Scientist: The target is an aryl-alcohol dehydrogenase-like predicted oxidoreductase from Actinomycetes.

Target: MTSRHAADDASRPTIPTRQLGATGITAPAIGIGCWAIGGPDDNLGMPMGWSTGANEDESLTGLEKAWECGARLYDTADVYGHGKSERLLGRLVAQVPRKEIVLASKVGYCAGTAEHGFEPRHMRRQLEQSLDNLKTDHLDIYAFHHPNFGTDDRWLQPAIEAMRTFRDQGLIRAIGMRGPHRFALDRLTTPPDHRGDKVARFKALFDKIEPDVLAIRDNLLTPSAQSDGIFSFADQQNVGILISKPLGQGLLTGAYRPDTQPTFGLGDHRLRKRWFQPDAIEIIDTGLNHLRAIVGTRTEDLISVALWACLDRSPNAIALAGFTSPDQVAMNLRSLNPRPVLEKIAAARKIMTEVQKQLDATGETILPSQPCDERHLPSTQN

Starting minibinder: MTKEEVEQVVEFIKETYPVFKSPHSSLFYLVENFDGFDDLIEIAQHADVLSDEEVIEKVKELA

Predicted structure:
Amino acid sequence: MTSRHAADDASRPTIPTRQLGATGITAPAIGIGCWAIGGPDDNLGMPMGWSTGANEDESLTGLEKAWECGARLYDTADVYGHGKSERLLGRLVAQVPRKEIVLASKVGYCAGTAEHGFEPRHMRRQLEQSLDNLKTDHLDIYAFHHPNFGTDDRWLQPAIEAMRTFRDQGLIRAIGMRGPHRFALDRLTTPPDHRGDKVARFKALFDKIEPDVLAIRDNLLTPSAQSDGIFSFADQQNVGILISKPLGQGLLTGAYRPDTQPTFGLGDHRLRKRWFQPDAIEIIDTGLNHLRAIVGTRTEDLISVALWACLDRSPNAIALAGFTSPDQVAMNLRSLNPRPVLEKIAAARKIMTEVQKQLDATGETILPSQPCDERHLPSTQN
Amino acid sequence: MTKEEVEQVVEFIKETYPVFKSPHSSLFYLVENFDGFDDLIEIAQHADVLSDEEVIEKVKELA
Repeated sequence: MTSRHAADDASRPTIPTRQLGATGITAPAIGIGCWAIGGPDDNLGMPMGWSTGANEDESLTGLEKAWECGARLYDTADVYGHGKSERLLGRLVAQVPRKEIVLASKVGYCAGTAEHGFEPRHMRRQLEQSLDNLKTDHLDIYAFHHPNFGTDDRWLQPAIEAMRTFRDQGLIRAIGMRGPHRFALDRLTTPPDHRGDKVARFKALFDKIEPDVLAIRDNLLTPSAQSDGIFSFADQQNVGILISKPLGQGLLTGAYRPDTQPTFGLGDHRLRKRWFQPDAIEIIDTGLNHLRAIVGTRTEDLISVALWACLDRSPNAIALAGFTSPDQVAMNLRSLNPRPVLEKIAAARKIMTEVQKQLDATGETILPSQPCDERHLPSTQN
Repeated sequence: MTKEEVEQVVEFIKETYPVFKSPHSSLFYLVENFDGFDDLIEIAQHADVLSDEEVIEKVKELA
């Protein structure tokens, strides 16, 4: 039984704990996604990735704030900021008891001069670099970051053997695998025969890798129909789940509105993402207004239902929330309590199913460059 | 990939370069945020050590 002392700070949220399948790893139900602290290139004041104008000091403060608020699982990757995310997280790791923090990282997107990112000697070099960056001698979770194992899966079996060797040597505790976006199948433009192939591909990889943890993208903006299957599959296999993008890169928080829509500078990649277009933002905003009538009008009420919609997909799931500022971190973590009653979560899913249909009807595309409004973005986004 | 998709990828790399400063980041973004770009993963994992021209040439070879 976890008990609270009478002197506990009332501003520290109580985060329920979750077990990650059969791994023996337990952690609070909200973990910290560290992609945003990989940092933007700030030469033009434009974000790269998720963080607008964030610097190393703000990123470290955000990591520390998350720890103070009760977060204990941090998820990063070698590719995030080309090692910068891991190095920043390593500064926190050096300040806390190693056994109280759960560290997840990934390999595969940084092949360097190796023949492939999953070539085993290169995987070991990347693991050693990650351990050095993170200031630790082991990871709790180490994941294949993508499903490409070279021509005819040339690297699949050698990479599996490498991961198992790392586990046998005590360098990692659990092996992770990402579900592909196509398995989630939130795109109506994907031909039906490609959808079936991608599910079969995932299952074939799963059977060979035998992962301890799955990374699954899920949130209220994406169709849940085919991802219901992957959650049920993971539960049947007693596999832990890390849920990415639970807040839809901020779209589910109400930060993007038709009447206060931020402008993006020239070259900002968000201009290319369909759901950041004015028509999509209007669709989403309408849905969020219906949610507010059910769950409350505060930003925290929207965050709460978005997080719990993910967490209710499986008792084995931990949701990975990103951040753009220390204040956003605190808000995300405190928003977990109180949990909306199940009826409100179900009503929220029903509302957002209509939003998902409207968004799917507009398709997905890489839009041509468009002139940017000269107005600046609001200061904090998630 | 179709010829049109390849052209869109090349355009994306060029237009995002002033912000990302890295074709690696551009390709990683596409694979992580859009369906239909898994063919780019092989290139994306190497793009941090390839010249811009080499990245574009490899992307065009997917057409």

Colleague: All structures and binding effects here are computed, so they are plausible estimates rather than measurements.

Scientist: What happens with the binder changes S26V, A44M and V49M?

Colleague: S26 has no regular partner, A44 grazes target Y109, and V49 rests on target G112. The candidate comes out behind in the prediction. It has no reliable placement, leaving the cause unclear.

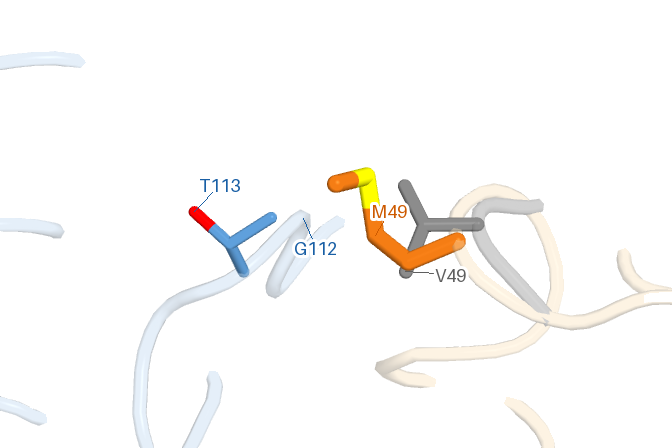
V49M overlaid on the earlier pose near target G112 and T113, with the old side chain gray, the new orange and target residues blue. Throughout, dashed lines are the polar contacts of just the one model drawn; only those that persist from model to model count as bonds in the text.

Scientist: What about V19F, F20Y, G36D and F37L?

Colleague: In helix 1, V19 touches target G267 and F20 target H269; the two loop residues lack steady contacts. The modelled interface deteriorates sharply. No convincing pose emerges, perhaps because the larger side chains crowd that surface.

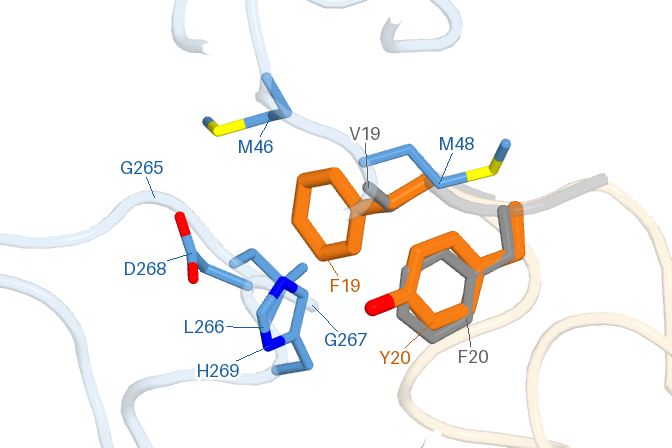
F20Y and V19F overlaid on the earlier pose near target G267 and H269.

Scientist: And D35P with G36A, in the loop?

Colleague: Only D35 has a partner, target R187. The pair is expected to reduce affinity. Placement becomes uncertain; both changes may restrict the loop's backbone.

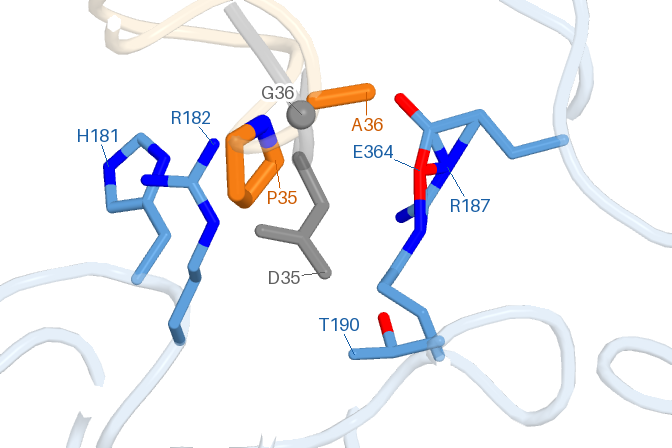
D35P and G36A overlaid on the earlier pose near target R182 and R187.

Scientist: How do Y29F, L30F, V31A and E42Q fare?

Colleague: Y29 hydrogen-bonds to target H269, V31 touches target Y109, E42 skims target H116, and L30 has no lasting contact. This candidate falls far behind in the prediction, without a dependable pose. Losing the hydroxyl and trimming the valine could both matter.

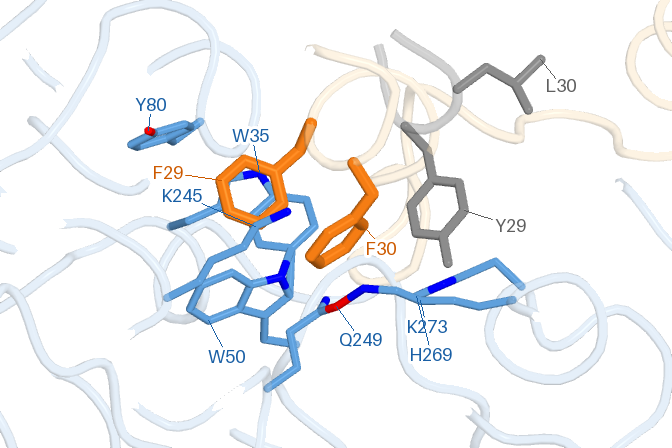
Y29F and L30F overlaid on the earlier pose near target Y80 and H269.

Scientist: What do Q8H, S26V and F37M do?

Colleague: None of the old residues steadily touches the target. The modelled interface improves, making this the running best. The binder shifts: H8 hydrogen-bonds to target I366's backbone and lies against I366, L367 and P368. M37 also meets target I366, while V26 has no partner. Engaging this nonpolar loop probably helps, though no change is isolated.

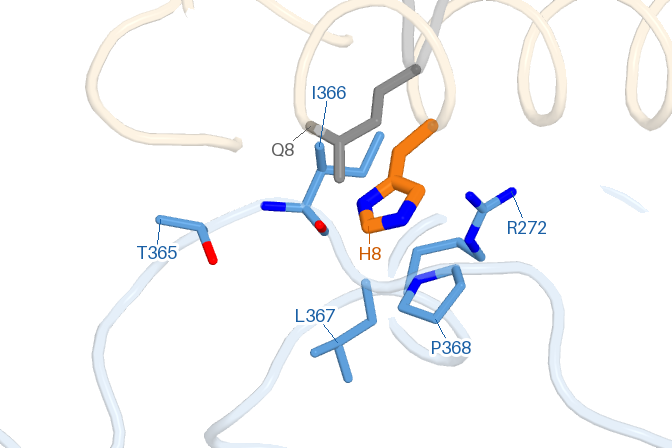
Q8H beside target I366, L367 and P368.

Scientist: From there, H8Q and Y29S?

Colleague: H8 holds that loop, and Y29 both presses on and hydrogen-bonds to target H269. These changes are expected to enhance affinity, and both carry forward. Q8 hydrogen-bonds to target R272 and still touches the loop. S29 keeps the bond to target H269, which binder N33 now bonds to as well. The smaller serine may let its neighbors settle closer.

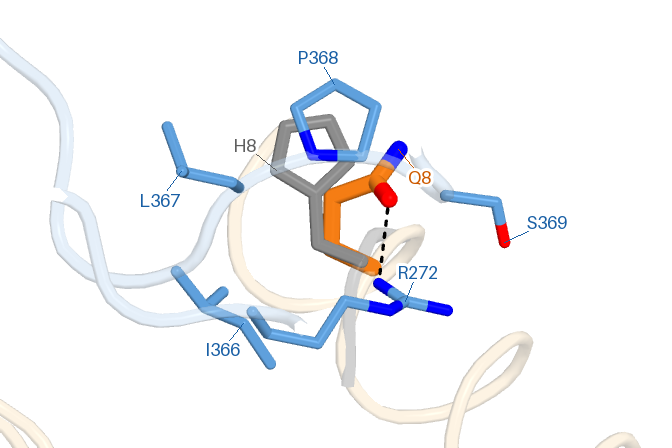
H8Q beside target R272, I366 and P368.

Scientist: Suppose V19F and F20Y come by themselves?

Colleague: V19 now sits against target L266, and F20 against target G267. The prediction puts this candidate behind. F19 loses steady contact and Y20 moves to target D41, suggesting that the larger pair fits the original patch poorly.

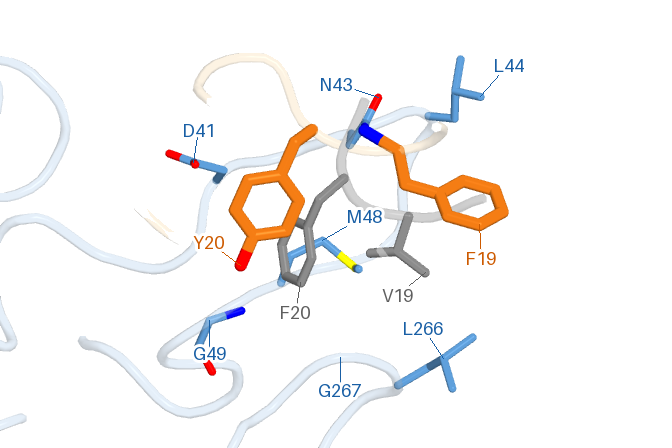
F20Y and V19F with target D41, L266 and G267.

Scientist: What about F12R, F20I, D35H and D38L?

Colleague: F12 covers target G267 through H269 and R272, and F20 touches target G267. D35 and D38 form salt bridges with target R182 and R178, respectively. Predicted affinity drops steeply, and no trustworthy pose remains. Removing two rings and two acids plausibly costs both packing and charge pairing.

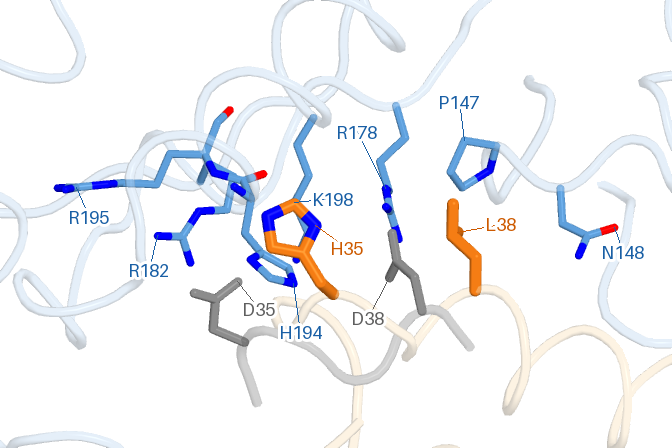
D35H and D38L overlaid on the earlier pose near target R178 and R182.

Scientist: And V19F with D38E?

Colleague: V19 contacts target L266, while D38 pairs with target R178. The modelled interface deteriorates. F19 reaches target M46 as well as L266, the longer E38 switches to target K198, and binder E32 takes over R178. These reasonable-looking contacts don't explain the result.

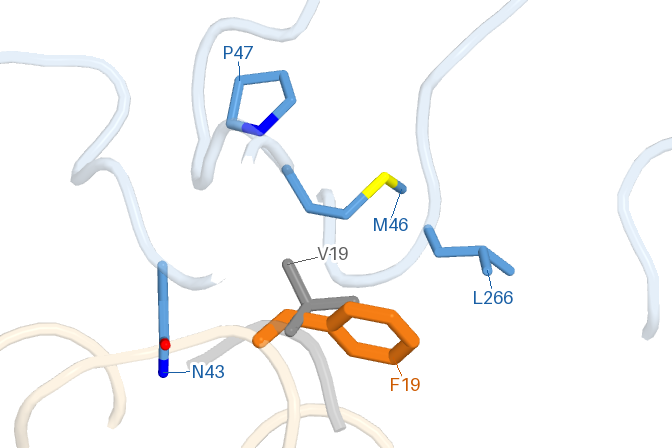
V19F beside target N43, M46 and L266.

Scientist: What follows from E11R, E15D, V19A and A44I?

Colleague: Both glutamates form salt bridges with target R272; V19 meets target L266, and A44 brushes target Y109. A large reduction in affinity is expected. A19 keeps its partner and I44 leans on target Y109, but R11 disengages and the shorter D15 only touches target S369. Losing both bridges is the likeliest cause.

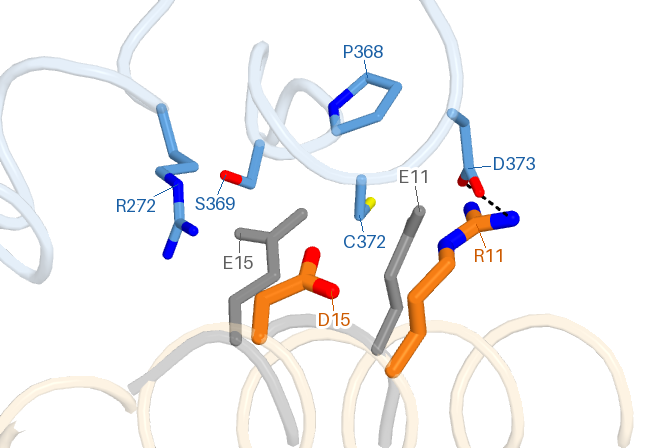
E15D and E11R with target R272 and S369.

Scientist: How about E5Q, E11F, F34A and D35E?

Colleague: E5 grazes target T365 and I366, while E11 and D35 pair with target R272 and R182. F34 nestles among target H269, R272, K273, T365 and I366. The candidate lands far behind in the prediction, with its placement unresolved. Emptying F34's niche and removing E11's charge may both contribute.

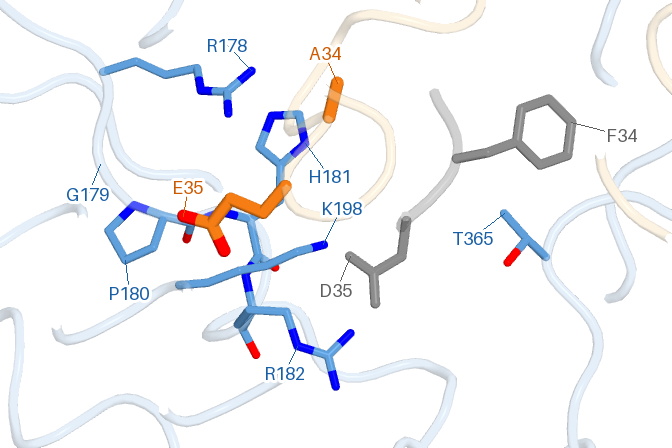
D35E and F34A overlaid on the earlier pose near target R182 and T365.

Scientist: And F28Y, E32Q and Q45R?

Colleague: F28 sits among target V79, Y80, Y109 and H145. E32 hydrogen-bonds to target Y109, and Q45 to the target backbone at A111 and G117. The modelled interface deteriorates badly, leaving no credible pose. A hydroxyl may not suit F28's largely aromatic pocket, and arginine may be too long at 45.

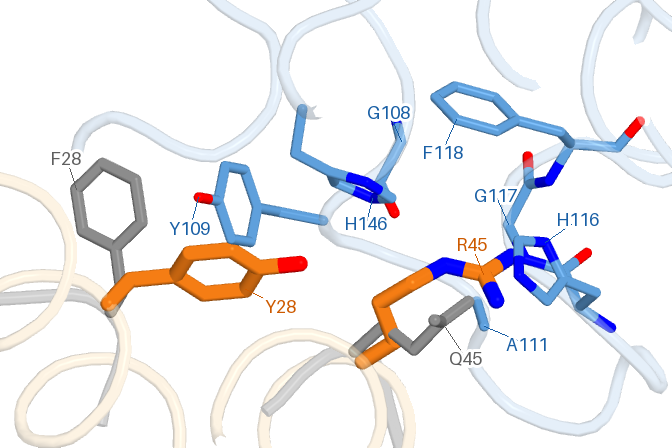
Q45R and F28Y overlaid on the earlier pose near target Y109, A111 and G117.

Scientist: What do E11K, F34A, I41E and H46E give?

Colleague: E11 pairs with target R272, and F34 fills its niche. I41 lies against target Y109, H146 and N148, and H46 bonds to target E115's backbone. Expected affinity falls greatly, and the pose is uncertain. Lysine could repel the arginine, while E41 would put charge where a nonpolar side chain fits.

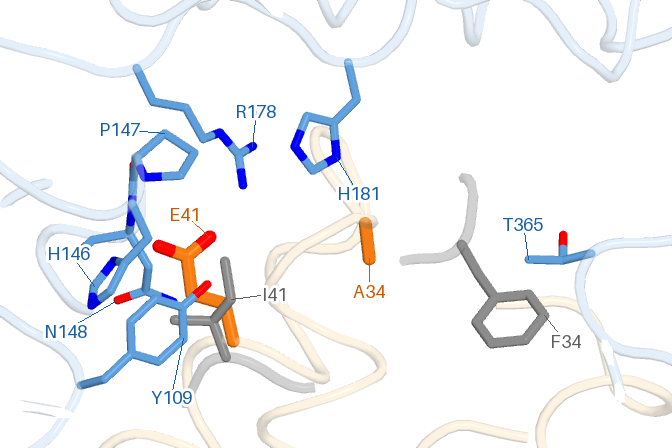
F34A and I41E overlaid on the earlier pose near target Y109, H146 and T365.

Scientist: What of E15K, F20V and F28T?

Colleague: E15 engages target R272 and S369, F20 touches target G267, and F28 occupies the aromatic pocket. In the prediction, this candidate trails the running best by far. It finds no reliable pose, possibly because a charge is reversed and two rings are lost.

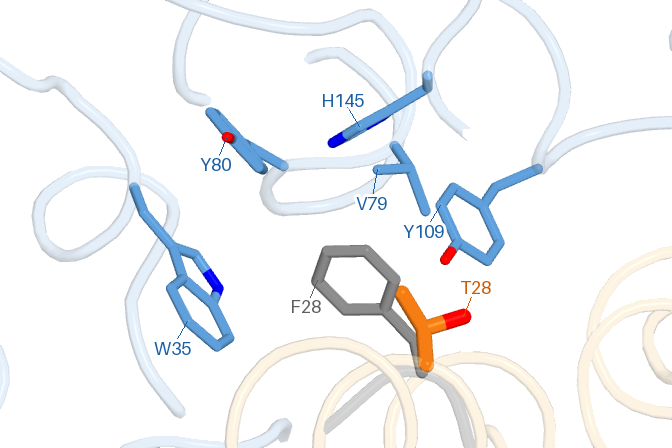
F28T overlaid on the earlier pose near target V79, Y80 and Y109.

Scientist: And Q8H, P23M, A44M and V49M?

Colleague: Q8 bonds to target R272, P23 has no steady partner, A44 grazes target Y109, and V49 touches target G112. The candidate comes out ahead in the prediction and is kept. H8 regains target L367 and the bond to I366's backbone, and M44 settles against target Y109. M23 and M49 make no steady contact. Histidine and the longer reach at 44 may help, but the credit can't be divided.

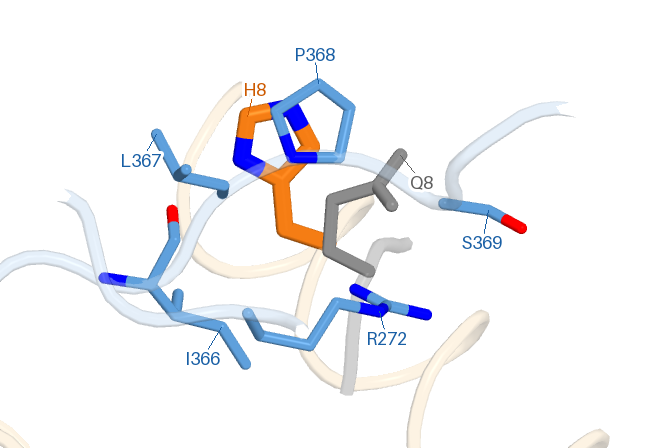
Q8H beside target R272, I366 and L367.

Scientist: Which design is best overall?

Colleague: That one, with a confidently modelled interface and far better predicted binding than the start. It carries Q8H, P23M, S26V, Y29S, F37M, A44M and V49M. Three of those lose together in the first candidate, so context appears to matter.

Final design: MTKEEVEHVVEFIKETYPVFKSMHSVLFSLVENFDGMDDLIEIMQHADMLSDEEVIEKVKELA

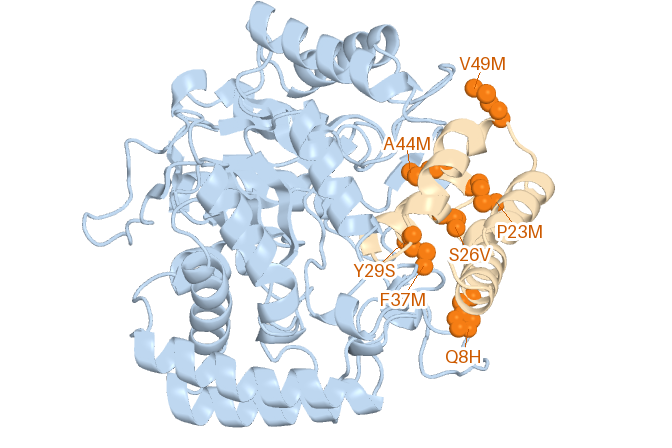
The final complex, with the target pale blue, the binder pale orange and side chains that differ from the start as orange spheres.

Scientist: So what does this target want from a binder?

Colleague: The predictions favor aromatic rings at binder positions 12 and 34 against target H269, R272 and I366, and phenylalanine at 28 in the pocket. Nonpolar V31, I41 and M44 surround target Y109, while H24 and Q45 hydrogen-bond to the target backbone. Acids at 15 and 35 meet target arginines, and glutamate at 11 bonds to target S369. Histidine or glutamine at 8 and methionine at 37 suit the target's I366 loop, and serine suffices at 29.

They disfavor phenylalanine at 19, replacing F20, F28 or F34, and positive charge near target R272. Because the changes come in groups, each preference remains an inference.